A nanobody against a PqqD family protein

The target is a PqqD family protein, or possibly one domain of it, from the Bacteroidota/Chlorobiota group. The site spans helices, loops and a little strand, mixing acidic and hydrophobic side chains.

Target sequence: MPIEKSYQRISNSVSGLLDDELVMMDIEKGKYFSLNIVATHIWEYIKEPRTFPEICDYLLSEYDVDEATCKKEVSELITELEKLGLVLRK

Starting nanobody: DVQLQASGGGSVQAGGSLRLSCVASQNNFNFFLMGWYRQVPGSQRERVALIKGRRTEYAGSVEGRFTISRDNAKNSIYLQMNNLKPEDSAVYYCRAYSIRSYWGQGTQVTVSS

Predicted complex (target, then binder):
């Protein structure tokens, strides 16, 4: 039986708010990353491990957006955060 | 990609009203949320109003005077601004949210005493 993969944000990220966006810093690379209001809601929701369907269902309950768009946008964000080392696959 | 066209700014005397409009160019009006921001020269942009589905949220300084609304058939949001005050003078921007943010060009609102 396949186990649904979960995604969890790292617990020790450095962050702050600027212009309604969550700003995070990668000190080793000297780069800033920002998350808008929507992406920040996902970021806070994955403080605990969440599966891709759970993340999508959360957004569909919070926003008036179609399912296909929601799945695409969540997938793109999670992929980017994984590549940056900000999200771990469990 | 996505273009937002804001209009409806202008000059008005204190106590007057204006209605701002913002039209999105995207074929499917399918943003997670949309809103209005304003900026006075030398300051950061201030959130004025957000609309998420049927829920709305306002800055305290405009609550009770401003109303955000949405018309999905026209791919538009609106900001009805009543009982305008000189401190409401600013450039107003509409903003749309997917995982990425999109800004419209600003429209100037000037409220004279």

All structures and outcomes here are computational predictions, and none has been measured in an experiment. Residues are numbered sequentially along each chain, without an antibody scheme. Substitutions are always in the binder, and each mutant is compared with its parent, the best design so far.

What do p.Ser98Asp and p.Ile99Val do in CDR3, where both backbones hydrogen-bond to target Asn36, and Ile99 also bonds to Glu73 and rests against it and Leu77? The mutant is expected to be a much weaker binder and is dropped. No reliable pose emerges. Asp98 may be repelled by target Glu73, though the shorter valine could contribute.

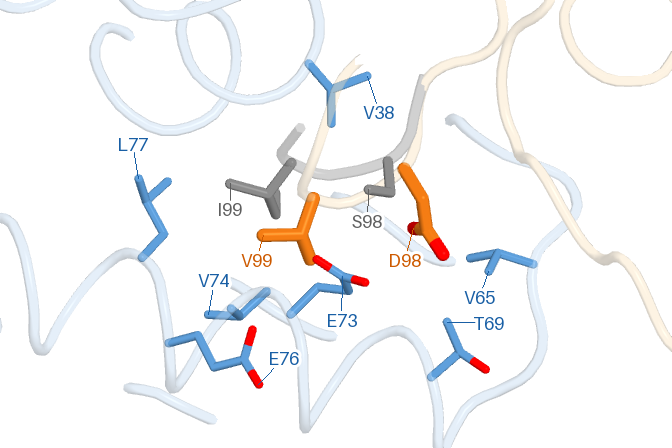
The p.Ser98Asp and p.Ile99Val mutant laid onto the parent's pose near target Glu73 and Leu77, with old side chains gray, new ones orange and target residues blue. Dashes in these pictures mark polar contacts in a single prediction; the text counts only contacts that most of the models share.

What about p.Asn30Ser and p.Lys52Arg, when Asn30 hydrogen-bonds to target Asp66 and Thr69, and Lys52 pairs with Glu62 and touches Tyr63? Predicted binding is about the same, so the parent stays. Ser30 keeps only the Asp66 bond, while Arg52 preserves lysine's charge and contacts, suggesting the Thr69 bond is dispensable.

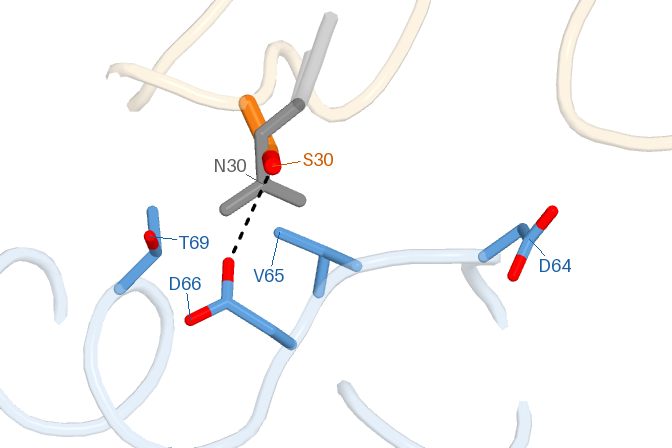
The p.Asn30Ser substitution near target Asp66 and Thr69.

How does p.Tyr97Asp fare, removing a ring that lies against target Asn36 and Ile37? This mutant is expected to be a stronger binder and becomes the parent. Asp97 sits near the like-charged target Glu21, which hardly explains the gain. The benefit may be indirect: binder Leu33 now reaches target Ile37, and binder Arg47 bonds to the Asp19 backbone, although binder Tyr37 loses its bond to Asp20.

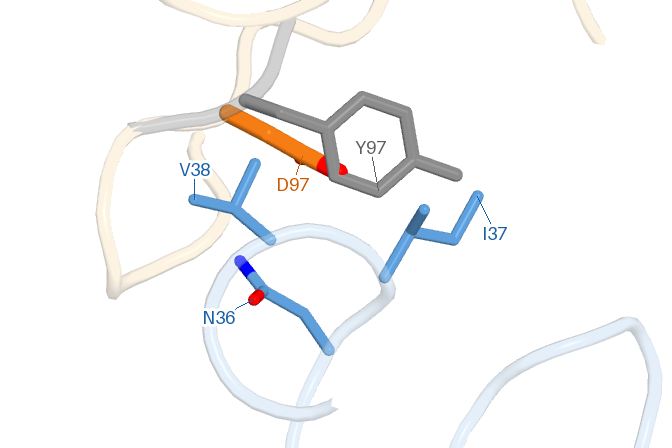
The p.Tyr97Asp substitution beside target Asn36 and Ile37.

What follows from p.Phe29Ile and p.Arg95Glu, given that Phe29 grazes target Glu73 and Arg95 forms a salt bridge with Glu21? A weaker binder is expected, and the pair is discarded. Ile29 makes no lasting contact, and Glu95 faces target Glu21 with the same charge. Trading attraction for repulsion is the likelier cause.

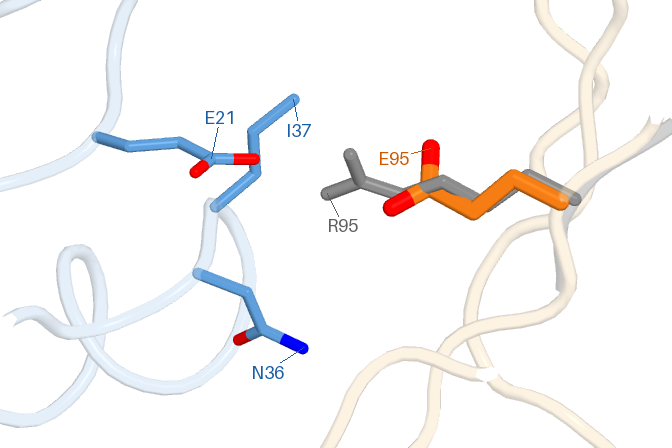
The p.Arg95Glu substitution near target Glu21.

And p.Phe32Pro with p.Gly53Lys, where Phe32 nestles among target Val38, Leu59, Tyr63, Val65, Cys70 and Glu73, and Gly53 brushes Asp64? The result is expected to be a much weaker binder, leaving the parent in place. Pro32 reaches only Val38 and Tyr63, Lys53 touches Tyr63, and binder Arg100 loses a salt bridge to target Glu80. Proline probably cannot fill the ring's largely hydrophobic pocket.

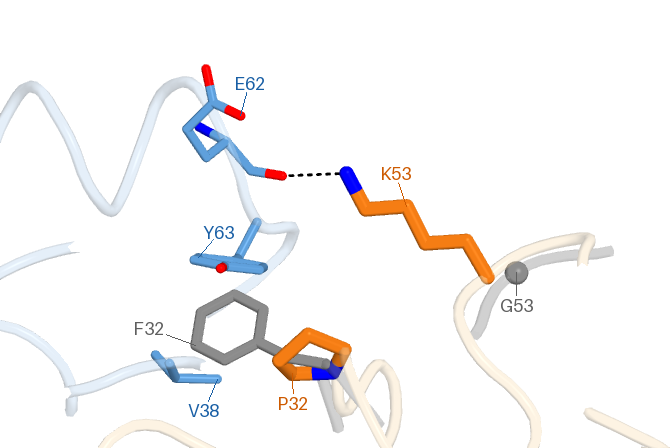
The p.Phe32Pro and p.Gly53Lys substitutions near target Val38, Glu62 and Tyr63, with the old binder laid onto the new pose.

What happens with p.Gly53Ser, at that same light contact, and p.Ser98Leu, whose serine hydrogen-bonds to target Glu73 and, through its backbone, Asn36? Together they are expected to make a stronger binder, and both carry forward. Ser53 settles against target Asp64, while Leu98 keeps the backbone bond and leans on Glu73. Either added packing could be responsible.

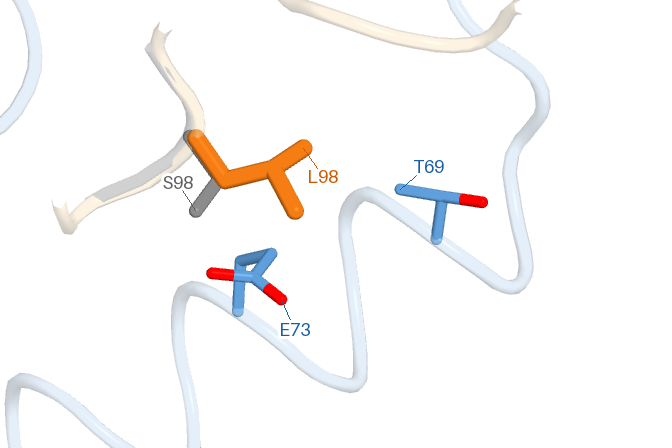
The p.Ser98Leu substitution beside target Thr69 and Glu73.

What do the reversions p.Ser53Gly and p.Asp97Tyr bring, with Ser53 against target Asp64 and Asp97 near Glu21? The mutant is expected to be a far weaker binder and is set aside. It has no dependable pose to inspect, but the loss fits the earlier advantage of aspartate over tyrosine at 97.

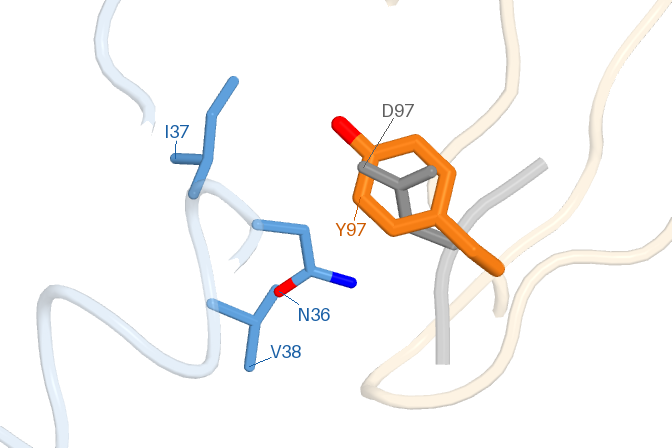
The p.Asp97Tyr substitution near target Asn36 and Ile37.

How about p.Phe29Ser and p.Leu33Ile in CDR1, where Phe29 now has no stable partner and Leu33 touches target Ile37 and Val38? A stronger binder is expected, giving a new parent. Ser29 skims target Asp64, Val65 and Asp66, and Ile33 adds Tyr63 to leucine's contacts, while binder Asn30 loosens from Val65 and Asp66. Isoleucine's branching may fit better, but its contribution is not isolated.

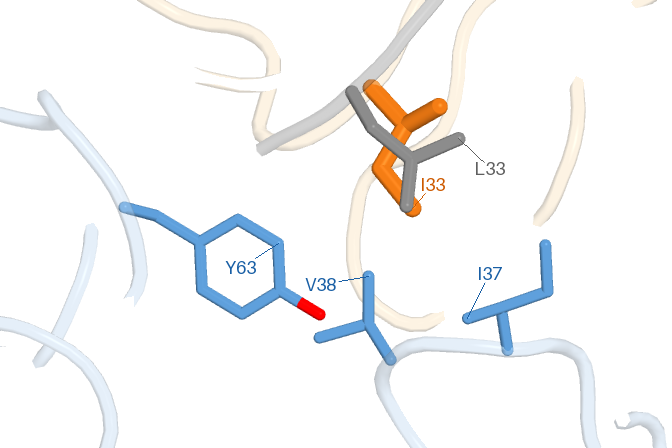
The p.Leu33Ile substitution among target Ile37, Val38 and Tyr63.

What comes of p.Phe32Tyr and p.Arg54Lys, with Phe32 in its pocket and Arg54 making no regular target contact? This pair is expected to be a much weaker binder and goes no further. Tyr32 loses target Leu59 and Glu73, and Lys54 stays unengaged. Binder Ile99 gains packing, but Arg100 loses its backbone bond to target Asn36. The pocket probably accommodates the extra hydroxyl poorly.

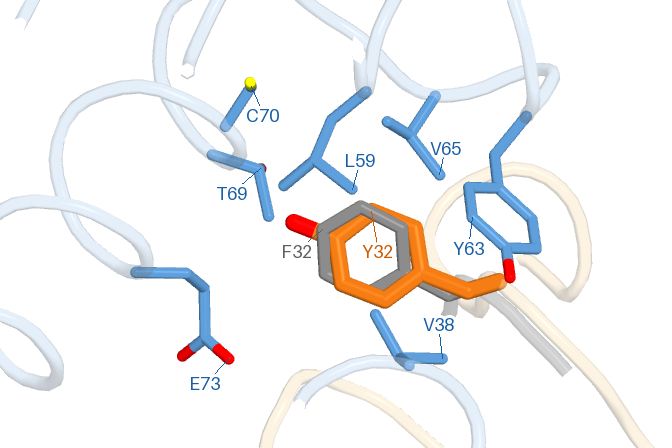
The p.Phe32Tyr substitution among target Val38, Leu59, Tyr63 and Val65.

What is the effect of p.Arg95Lys and p.Leu98Asn, when Arg95 pairs with target Glu21 and Leu98 contacts Asn36 and Glu73? The mutant is expected to be a comparable binder, and the parent remains. Both replacements keep those contacts, suggesting that either positive residue serves at 95 and that 98 need not be hydrophobic.

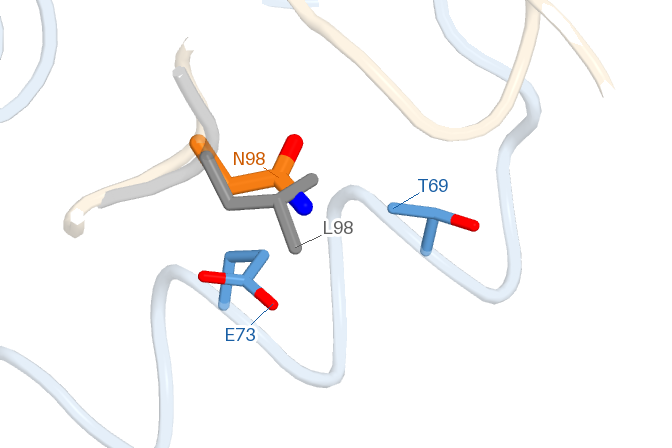
The p.Leu98Asn substitution beside target Thr69 and Glu73.

What does the charge reversal p.Arg100Glu do to a residue whose backbone bonds to target Asn36? Expected binding hardly changes, and arginine is retained. Glu100 only grazes Asn36, so neither this bond nor the positive charge seems essential.

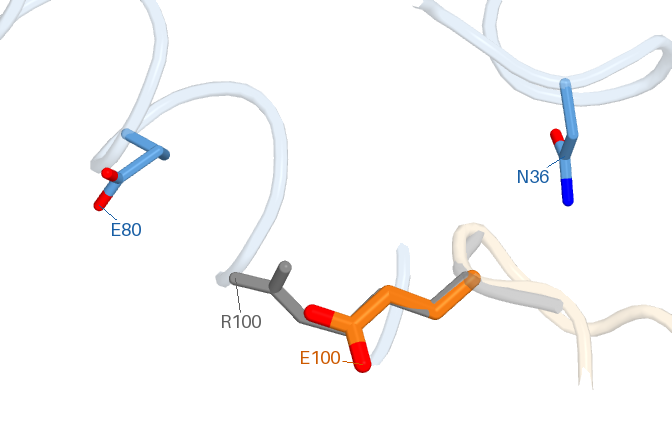
The p.Arg100Glu substitution near target Asn36 and Glu80.

What if p.Leu50Gly and p.Ser101Gly remove a light contact with target Ile37 and a hydrogen bond to Asn36, respectively? The mutant is expected to be a weaker binder and is not kept. Gly50 loses contact and Gly101 scarcely reaches Asn36. Binder Asp97 picks up a bond to Asn36, but Arg47 loses its bond to target Asp19. Lost contacts or added flexibility could account for the decline.

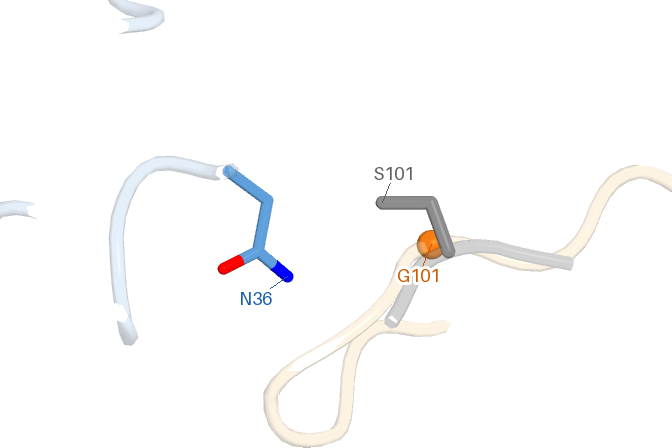
The p.Ser101Gly substitution beside target Asn36.

How do p.Leu98Pro and p.Ser101Val turn out, when both old residues bond to target Asn36 and Leu98 also rests on Glu73? A far weaker binder is expected, with no trustworthy pose, and the parent stands. Proline restricts the backbone and lacks an amide hydrogen, while valine lacks serine's hydroxyl, so either could disrupt bonding around Asn36.

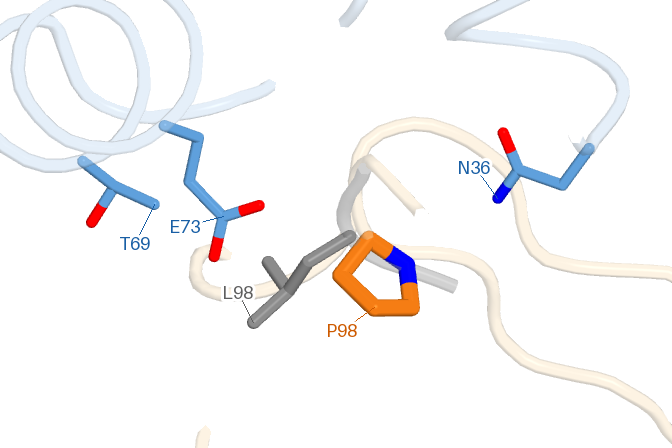
The p.Leu98Pro substitution near target Asn36, Thr69 and Glu73.

What about p.Asn30Thr and p.Arg55Lys, now that Asn30 only brushes target Val65, Asp66 and Thr69, and Arg55 pairs with Glu62? The expectation is a similar binder, so neither is adopted. Thr30 lies against Val65 and Lys55 loses the salt bridge. These changes may offset each other, or both may be minor.

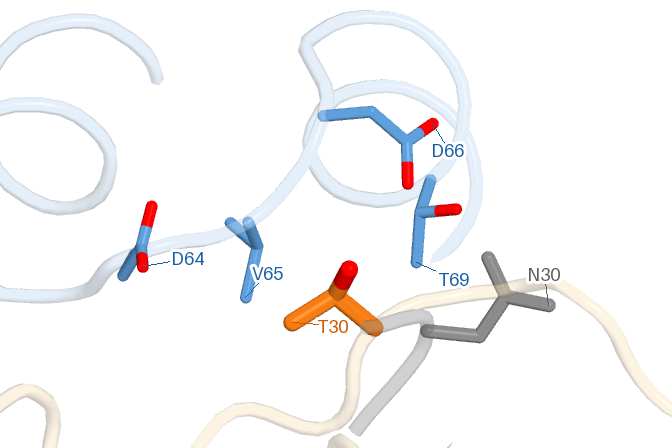
The p.Asn30Thr substitution near target Val65, Asp66 and Thr69.

What do p.Ile33Asp and p.Ile99Thr do, with Ile33 against target Ile37, Val38 and Tyr63, and Ile99 contacting Asn36, Glu73 and Leu77? The mutant is expected to be about as strong a binder, and the parent is unchanged. Asp33 largely withdraws. Thr99 loses the Asn36 bond but keeps its packing and adds a hydrogen bond to Glu73. That bond, and new contacts from binder Leu50 and Ser53, may offset the losses, which include binder Arg47's salt bridge to target Asp20.

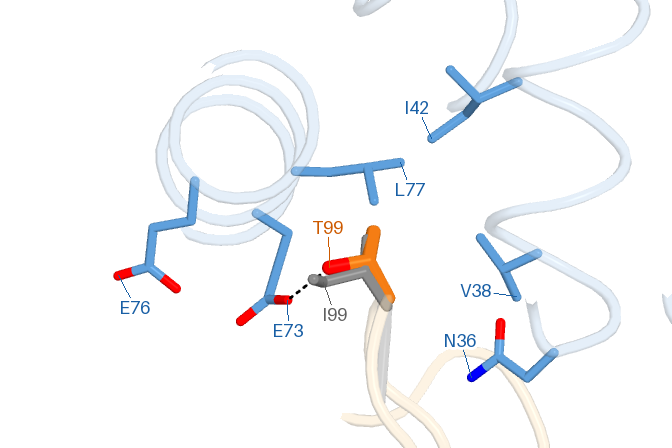
The p.Ile99Thr substitution near target Asn36, Glu73 and Leu77.

What results from p.Ser53Gln and p.Ser101Tyr, where Ser53 now touches target Tyr63 and Ser101 bonds to Asn36? It is expected to be a much weaker binder and is rejected. Gln53 shifts to target Asp64. Binder residues 100 and 101 both lose their bonds to Asn36, although Asp97 gains one. Extra bulk at either substituted position may be responsible.

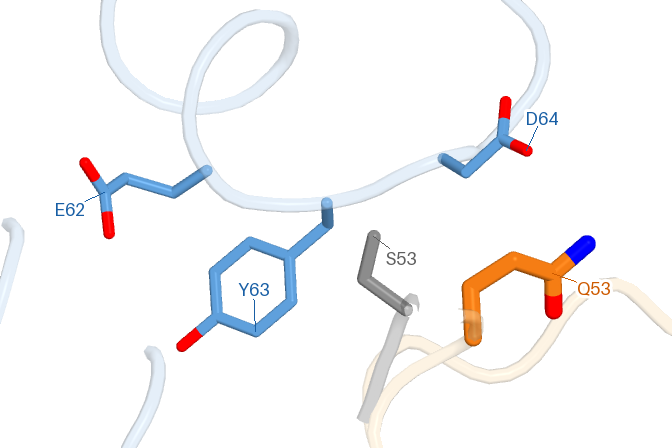
The p.Ser53Gln substitution near target Glu62, Tyr63 and Asp64.

The best design overall carries p.Phe29Ser, p.Leu33Ile, p.Gly53Ser, p.Tyr97Asp and p.Ser98Leu. It is expected to be a much stronger binder than the starting nanobody, and its interface is predicted with confidence.

Final design: DVQLQASGGGSVQAGGSLRLSCVASQNNSNFFIMGWYRQVPGSQRERVALIKSRRTEYAGSVEGRFTISRDNAKNSIYLQMNNLKPEDSAVYYCRADLIRSYWGQGTQVTVSS

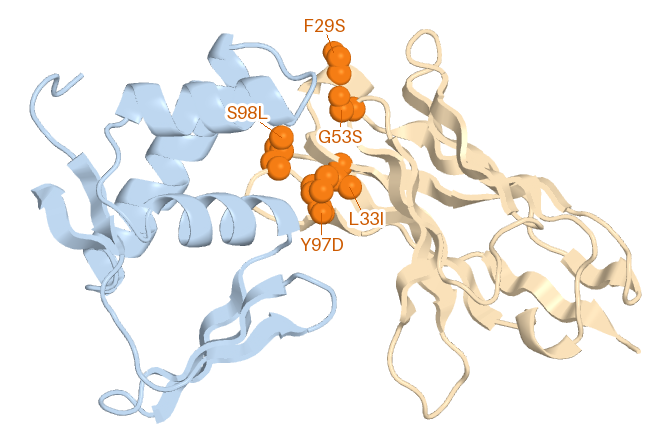
The final complex, with the target pale blue, the binder pale orange and side chains that differ from the start as orange spheres.

So what does this target want? The predictions favor phenylalanine at binder position 32, filling the pocket of target Val38, Leu59, Tyr63 and Val65, and a positive residue at 95 facing Glu21. They favor binder residues 98 to 101 hydrogen-bonding to target Asn36, with an uncharged leucine or asparagine at 98, isoleucine or possibly threonine at 99 against Glu73 and Leu77, and serine at 101. Aspartate beats tyrosine at 97, the only gain traced to a single substitution. A small serine at 53 and isoleucine at 33 accompany gains, and binder Arg47 holds target Asp19 and Asp20, while positions 30 and 100 appear tolerant.

The predictions disfavor proline or tyrosine at 32, glutamate at 95, aspartate or proline at 98, long side chains at 53 and replacing Ser101, although each of these warnings rests on paired substitutions.